# An antibody against an Aeromonas DUF3630 family protein

Where exposed acids lie among leucines and aromatic rings, a binder must cover greasy surface without burying charges unpartnered. A site on this Aeromonas DUF3630 family protein poses that problem for an antibody Fv. All structures and outcomes here are a model's predictions, unverified by experiment.

Target: MDEASGTLLLAHHNLDWDNFPALAAGLLDEWELELLLQDSGADRHSWQLGFEGTRIWLHFEHYSGCWLSADDEEGRATLRWLSQRYKD

Starting antibody: VH: EVQLVESGGGLVQPGGSLRLSCAASGFSISDRAIHWVRQAPGKGLEWVGWIFLIVGGTDYADSVKGRFTISADTSKNTAYLQMNSLRAEDTAVYYCARDARSAAYWGQGTLVTVSS VL: DIQMTQSPSSLSASVGDRVTITCRASQDITVMLAWYQQKPGKAPKLLIYSASNLGSGVPSRFSGSGSGTDFTLTISSLQPEDFATYYCQQKESTPWTFGQGTKVEIK

In silico complex, binder last:
Amino acid sequence: MDEASGTLLLAHHNLDWDNFPALAAGLLDEWELELLLQDSGADRHSWQLGFEGTRIWLHFEHYSGCWLSADDEEGRATLRWLSQRYKD
Amino acid sequence: EVQLVESGGGLVQPGGSLRLSCAASGFSISDRAIHWVRQAPGKGLEWVGWIFLIVGGTDYADSVKGRFTISADTSKNTAYLQMNSLRAEDTAVYYCARDARSAAYWGQGTLVTVSS
Amino acid sequence: DIQMTQSPSSLSASVGDRVTITCRASQDITVMLAWYQQKPGKAPKLLIYSASNLGSGVPSRFSGSGSGTDFTLTISSLQPEDFATYYCQQKESTPWTFGQGTKVEIK
Repeated sequence: MDEASGTLLLAHHNLDWDNFPALAAGLLDEWELELLLQDSGADRHSWQLGFEGTRIWLHFEHYSGCWLSADDEEGRATLRWLSQRYKD
Repeated sequence: EVQLVESGGGLVQPGGSLRLSCAASGFSISDRAIHWVRQAPGKGLEWVGWIFLIVGGTDYADSVKGRFTISADTSKNTAYLQMNSLRAEDTAVYYCARDARSAAYWGQGTLVTVSS
Repeated sequence: DIQMTQSPSSLSASVGDRVTITCRASQDITVMLAWYQQKPGKAPKLLIYSASNLGSGVPSRFSGSGSGTDFTLTISSLQPEDFATYYCQQKESTPWTFGQGTKVEIK
């Protein structure tokens, strides 16, 4: 996790615009995340997720890949916790 | 088989203290928020407060702030509600609860009666 | 704090009726709203999460709609086990707040 920017990069083999929704749905189920907002463009997805009252964003962009971000300190605390679990 | 079990309720005099326990099983309280919600006899639901270790904090309803303290013992997987300076209006069934997106887990409640 | 106003406070209905309960938030809560059912002596049971999603194991006759400030719980065909008190709850911010409740009674 990049503490300065509040972002967490996600590496996923073969991720693309078409398969992102299915893979993201699996992540939401695994981490019990609520889908609050879903926005998609031609080559991007941006999903706002809820976790225990905190809010984070799940992003996909074709060239940039997939990442999580947060706009406030409670969301960043959630990302720090997720980064520990995601790293193994 | 997520379960929450409250205990510690009883009769207490105004100004007294009481500690409630919320024993959790099937998940770790270090990973999820635990909420306390109360319901006075014949009344609606009132949020009391929560502990969420991931964000490093607790928060309380204004009606109990300064008198109630929520804590956790992760080694026992148990949350606590310490109630001090109890008043008659604190009489209620106290629930602990965990939200799991498409499901919610509540204990069966423990009754606290504050009376002379 | 966000106030939740629930309407009606009570209603009488017959088995098979369509029942609608509304909930209004004092400020925008997006879709951060849950609906609960509570029977006497029991803890509340989740029916709807995120305003419109059916809770796990909840019958499909229950549905929720709305976003922002105005929300609705609908029971399409009331069953005998649905006579209970229903609460909405906002989860946008702490303190979490509940509606006053709607008691659904047998007519």

Numbering runs sequentially along each chain, and antibody residues are marked heavy or light. Each trial modifies the incumbent, the best design so far. The first incumbent is the starting antibody, which the model cannot place reliably on the target.

## Heavy arginine 32 to glutamate, isoleucine 54 to methionine, valine 55 to methionine

Q: What do a CDR-H1 charge reversal and flexible CDR-H2 side chains do?

A: They are predicted to be damaging. Neither version docks convincingly, so contacts cannot say why.

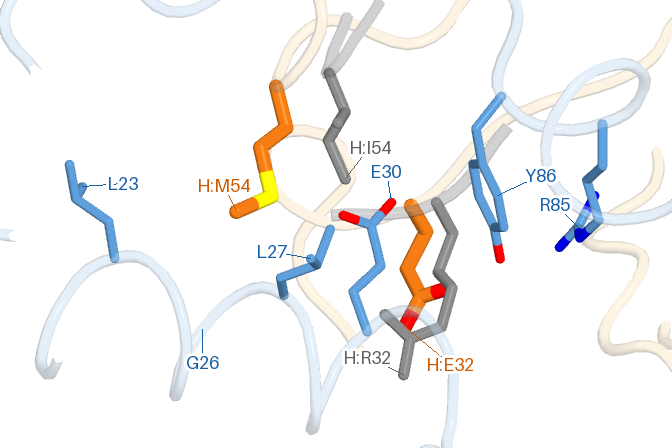
Heavy Glu32 and Met54 near target Glu30 and Arg85, old binder overlaid on the new pose; close-ups show old side chains gray, new ones orange and target residues blue. Dashes in these pictures mark polar contacts in a single prediction; a bond that most other predictions lack is treated as absent in the text.

## Heavy phenylalanine 52 to tyrosine, light methionine 32 to lysine

Q: How does adding a CDR-H2 hydroxyl and a CDR-L1 positive charge fare?

A: The calculation disfavors it, and placement stays uncertain.

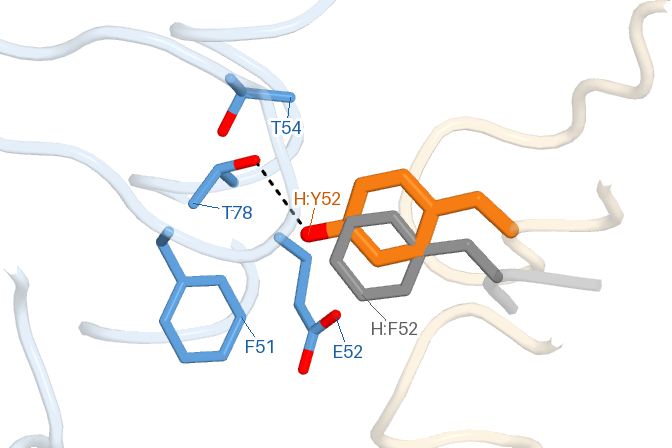
Heavy phenylalanine 52 to tyrosine, with target Phe51 and Glu52.

## Heavy serine 30 to valine, phenylalanine 52 to tryptophan, arginine 101 to phenylalanine

Q: What if every heavy-chain CDR becomes greasier?

A: The modelled interaction gets weaker. The added hydrophobic surface finds no dependable partner.

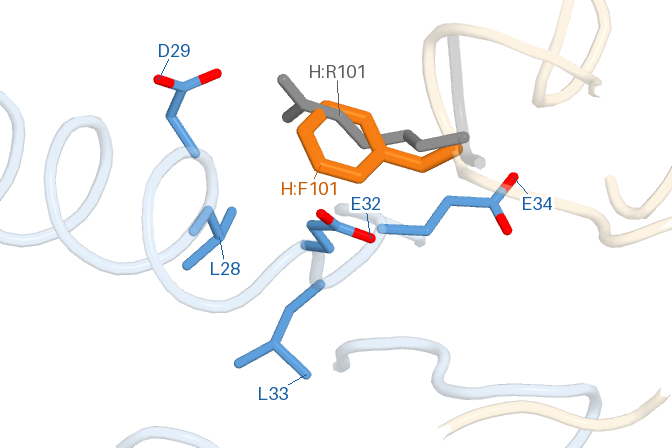
Heavy arginine 101 to phenylalanine, with target Asp29, Glu32 and Glu34.

## Heavy aspartate 31 to leucine, alanine 100 to histidine

Q: What about removing a CDR-H1 acid and adding a CDR-H3 ring?

A: This pair is predicted to be damaging, with no trustworthy contacts to explain it.

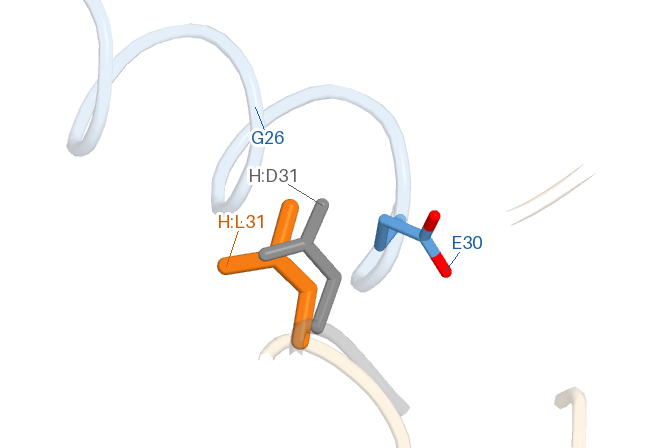
Heavy aspartate 31 to leucine near target Gly26 and Glu30, old binder overlaid on the new pose.

## Heavy aspartate 31 to arginine, aspartate 99 to serine

Q: How do more positive CDR-H1 and CDR-H3 loops perform?

A: They are disfavored by the calculation. The shift in charge yields no settled binding mode.

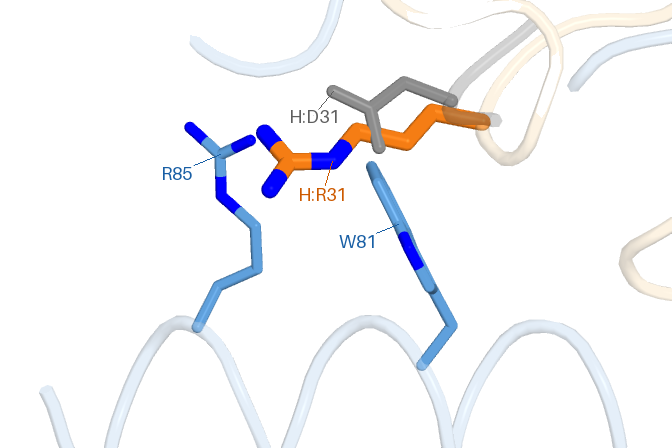
Heavy aspartate 31 to arginine, with target Trp81 and Arg85.

## Heavy isoleucine 54 to tyrosine, valine 55 to phenylalanine

Q: What happens when aromatic rings replace branched side chains in CDR-H2?

A: The modelled interaction weakens, and docking remains unresolved.

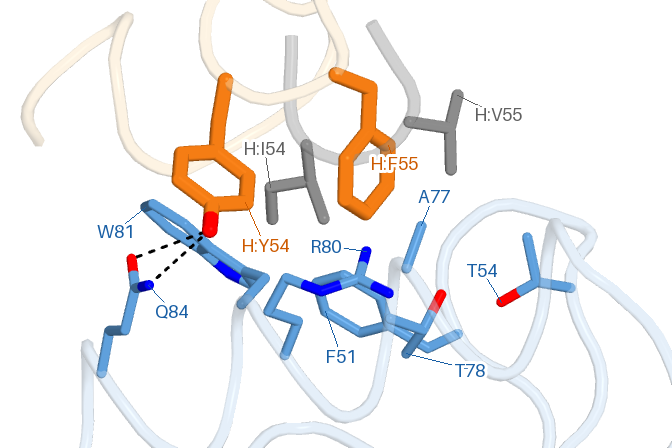
Heavy Tyr54 and Phe55 replacements, with target Phe51, Ala77 and Trp81.

## Heavy alanine 33 to asparagine, light lysine 91 to histidine

Q: What do a CDR-H1 amide and a CDR-L3 imidazole bring?

A: Together they are predicted to be damaging. Both can hydrogen bond, but no reliable pose emerges.

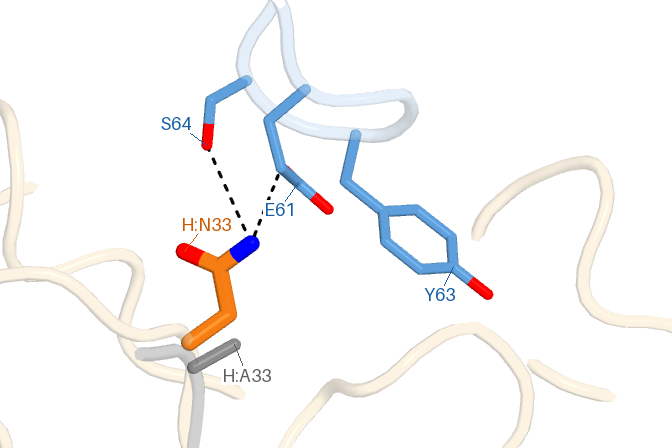
Heavy alanine 33 to asparagine near target Glu61 and Tyr63, old binder overlaid on the new pose.

## Heavy serine 30 to valine, alanine 33 to tyrosine

Q: How does a bulkier CDR-H1 compare?

A: The calculation disfavors it and still cannot position the antibody.

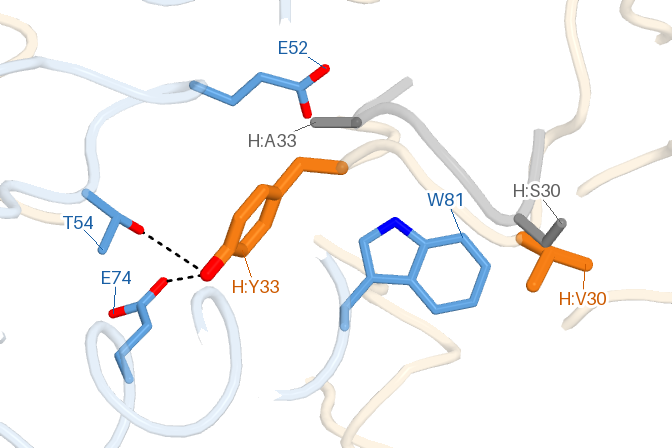
Heavy Val30 and Tyr33 replacements, with target Glu52 and Trp81.

## Heavy alanine 33 to glycine, phenylalanine 52 to tyrosine, light serine 50 to aspartate

Q: What follows from CDR-H1 flexibility, a CDR-H2 hydroxyl and a CDR-L2 acid?

A: A weaker modelled interaction, too ill-defined to interpret.

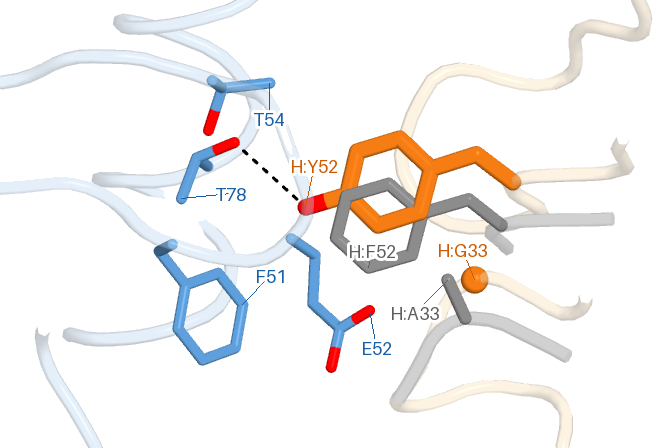
Heavy Gly33 and Tyr52 replacements, with target Phe51 and Glu52.

## Heavy aspartate 31 to arginine, valine 55 to threonine

Q: How does a basic CDR-H1 residue combine with a more polar CDR-H2?

A: The combination is predicted to be damaging, and its orientation is uncertain.

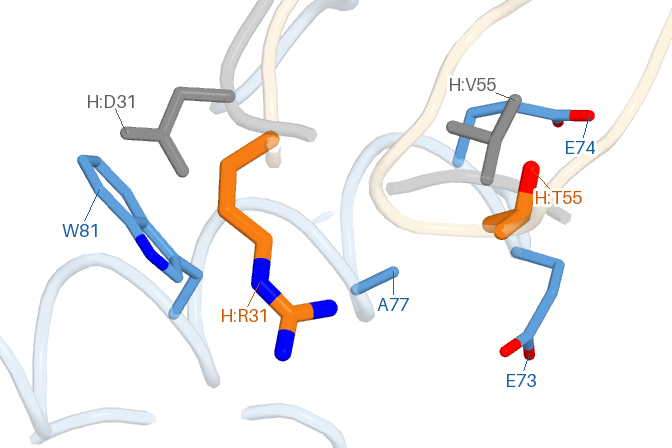
Heavy Arg31 and Thr55 replacements near target Glu74 and Trp81, old binder overlaid on the new pose.

## Heavy arginine 98 to isoleucine, arginine 101 to leucine

Q: What if CDR-H3 trades its arginines for hydrocarbon?

A: The trade is disfavored by the calculation. With no credible pose, the starting antibody remains the incumbent.

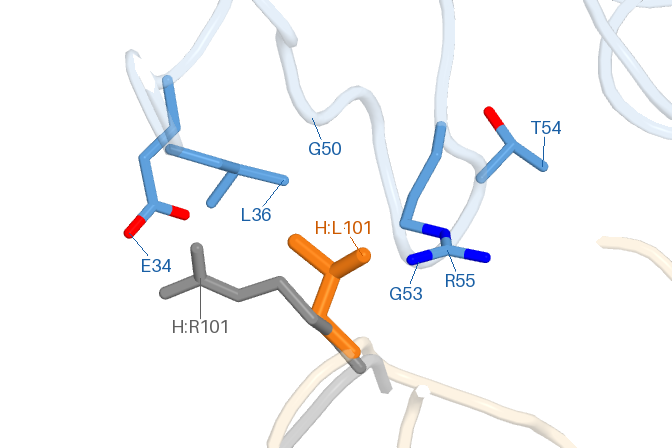
Heavy arginine 101 to leucine near target Glu34 and Leu36, old binder overlaid on the new pose.

## Light serine 50 to threonine, tryptophan 96 to arginine

Q: What do a CDR-L2 methyl group and a CDR-L3 positive charge do?

A: The modelled interaction gets much stronger, and both replacements are carried forward. A defined pose appears, with light Thr50 hydrogen bonding to target Glu34 and light Arg96 grazing target Glu52 and Gly53. Threonine may hold its hydroxyl more steadily than serine, and arginine may suit the acidic surroundings, but this trial cannot separate their contributions.

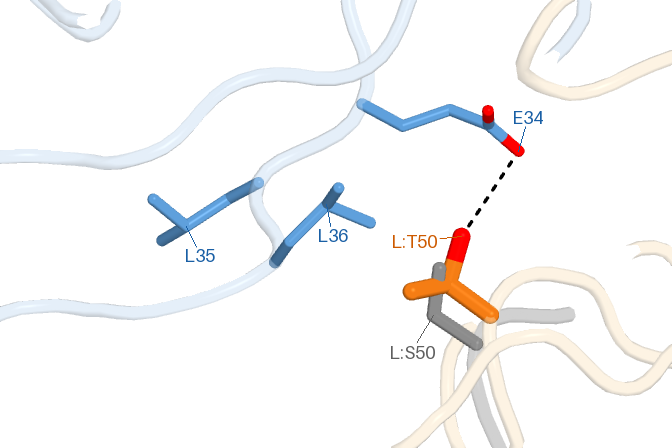
Light serine 50 to threonine, with target Glu34, Leu35 and Leu36.

## Heavy alanine 33 to serine, light threonine 50 to serine, arginine 96 to tryptophan

Q: What happens with the original light chain and a new CDR-H1 hydroxyl?

A: This is predicted to be severely damaging. The pose dissolves, taking with it the light Thr50 hydrogen bond and the faint contacts of heavy Ala33 and light Arg96 around target Glu52. That fits a role for the light-chain pair, although heavy Ser33 could share the blame.

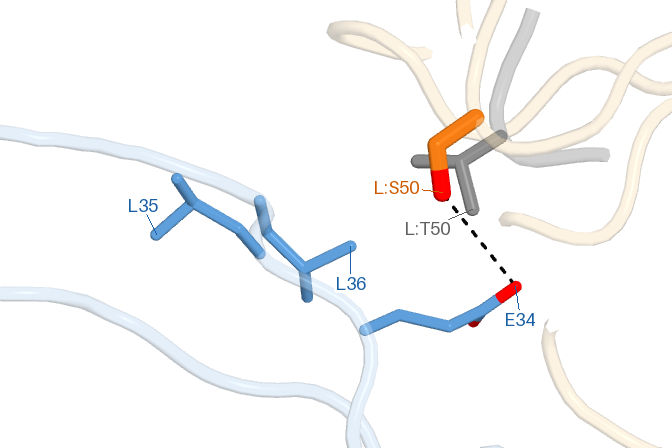
Light threonine 50 to serine, with target Glu34, Leu35 and Leu36.

## Heavy aspartate 31 to leucine, arginine 32 to glutamate, phenylalanine 52 to leucine

Q: How does the incumbent respond to altered CDR-H1 charges and a nonaromatic CDR-H2 residue?

A: The calculation strongly disfavors the change, and reliable docking is lost. In the incumbent, heavy Asp31 packs against and hydrogen bonds to target Trp81 while pairing with target Arg85. Heavy Arg32 forms salt bridges to target Glu32 and Glu52 and, like heavy Phe52, rests against target Phe51 and Glu52. A glutamate facing those acids would plausibly be repelled, though the leucines may also hurt.

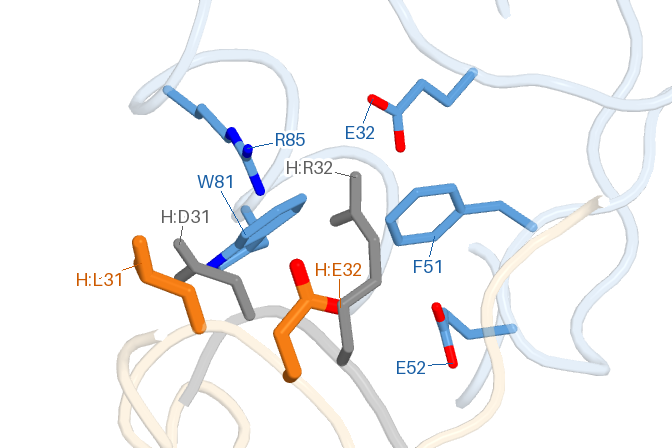
Heavy Leu31 and Glu32 replacements, with target Glu32, Glu52, Trp81 and Arg85.

## Heavy phenylalanine 52 to histidine, light arginine 96 to tryptophan

Q: What about a polar CDR-H2 ring alongside the original CDR-L3?

A: The modelled interaction gets weaker, so the incumbent stays. Heavy His52 keeps phenylalanine's contact with target Glu52 and hydrogen bonds to its backbone, but leaves target Phe51. Light Trp96 packs against target Gly53, and heavy Ala33 gains a backbone hydrogen bond to target Glu52. Meanwhile heavy Ile54 loses target Ala77, and light Thr30 loses its hydrogen bond to target Arg55.

Lost hydrophobic packing may outweigh the new bonds. The pose survives, so light Arg96 appears dispensable for docking in this setting.

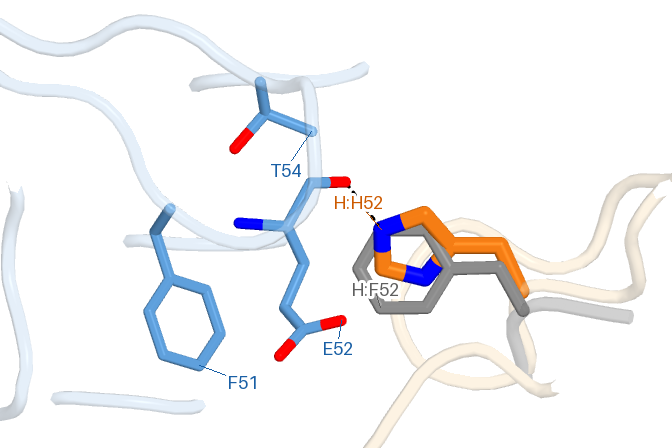
Heavy phenylalanine 52 to histidine, with target Phe51, Glu52 and Thr54.

## Heavy arginine 98 to tryptophan, aspartate 99 to arginine, light methionine 32 to glutamate

Q: What comes of rearranging charges across CDR-H3 and CDR-L1?

A: It is predicted to be advantageous, and this design becomes the incumbent. Heavy Arg99 forms a salt bridge with target Glu34, whereas aspartate only brushed target Glu52. Light Glu32 preserves methionine's packing against target Leu36 and adds a salt bridge to target Arg55. Heavy Trp98 makes no lasting contact, giving up arginine's pairing with target Glu32.

Heavy Arg32, Ala33 and Arg101 gain backbone-mediated hydrogen bonds around target Glu32 and Glu52. Lost are heavy Asp31's hydrogen bond to target Trp81, heavy Ile54's packing with target Ala77 and heavy Arg101's with target Asp29. Better charge matching may explain the gain, but no replacement is tested alone.

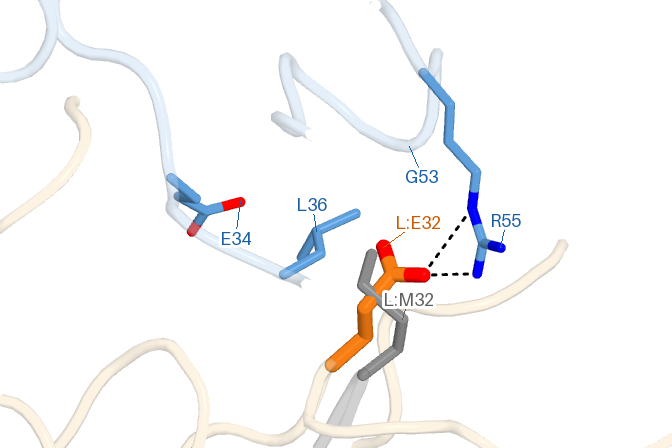
Light methionine 32 to glutamate, with target Glu34, Leu36 and Arg55.

## Heavy arginine 99 to histidine, light glutamate 92 to glutamine

Q: What if both CDR3 loops exchange a charge for a largely neutral polar group?

A: The calculation favors this, and both replacements are kept. Heavy His99 gives up the salt bridge to target Glu34 and only skims target Glu52. Light Gln92 trades a salt bridge to target Arg55 for glancing contact with it and target Gly53. Light Lys91 also loses its pairing with target Glu34. These contacts do not explain the improvement; a lower cost of stripping water from charges is one possibility.

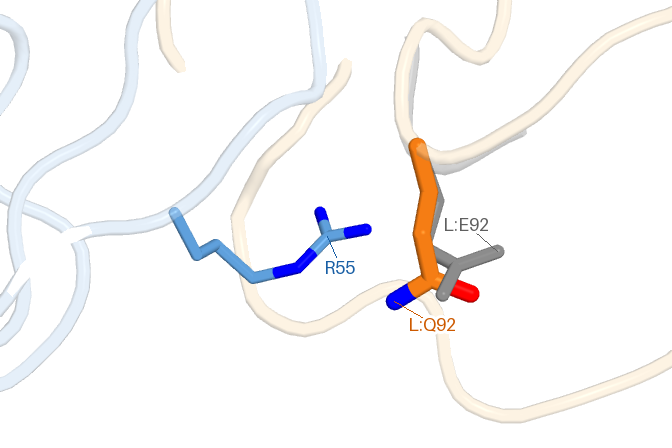
Light glutamate 92 to glutamine, with target Arg55.

## The resulting design

The best design overall carries heavy Trp98 and His99 with light Glu32, Thr50, Gln92 and Arg96. It is predicted to be far better than the start, with moderate confidence in its interface.

Sequence: VH: EVQLVESGGGLVQPGGSLRLSCAASGFSISDRAIHWVRQAPGKGLEWVGWIFLIVGGTDYADSVKGRFTISADTSKNTAYLQMNSLRAEDTAVYYCAWHARSAAYWGQGTLVTVSS VL: DIQMTQSPSSLSASVGDRVTITCRASQDITVELAWYQQKPGKAPKLLIYTASNLGSGVPSRFSGSGSGTDFTLTISSLQPEDFATYYCQQKQSTPRTFGQGTKVEIK

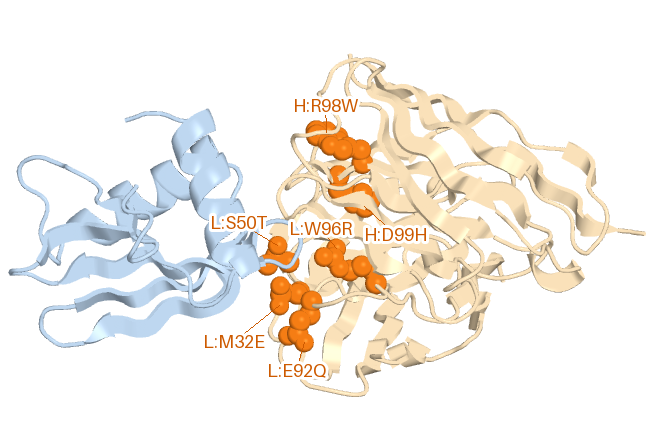
The final complex, target pale blue and antibody pale orange, with side chains that differ from the start as orange spheres.

## What this target wants

The predictions favor basic side chains and hydrogen-bond donors along the target's acidic surface. Heavy Arg32 pairs with target Glu52, whose backbone also bonds to light Arg96. Heavy Arg101 pairs with target Asp29 and bonds to the backbone of target Leu28 and Leu33. Light Thr50 offers its hydroxyl to target Glu34.

The neighboring patch appears to suit hydrophobic side chains: heavy Phe52 and Ile54 cover target Phe51, heavy Ile54 and Asp31 lie against target Trp81, and heavy Val55 meets target Glu74. Light Val31 and Glu32 cover target Leu36, with the glutamate also answering target Arg55.

The calculations argue against an acid at heavy 32, replacing heavy Phe52, or making heavy 101 hydrophobic, although each was tried only alongside other replacements. Nor do they reward every possible salt bridge: at heavy 99 and light 92, the favored pair is histidine and glutamine.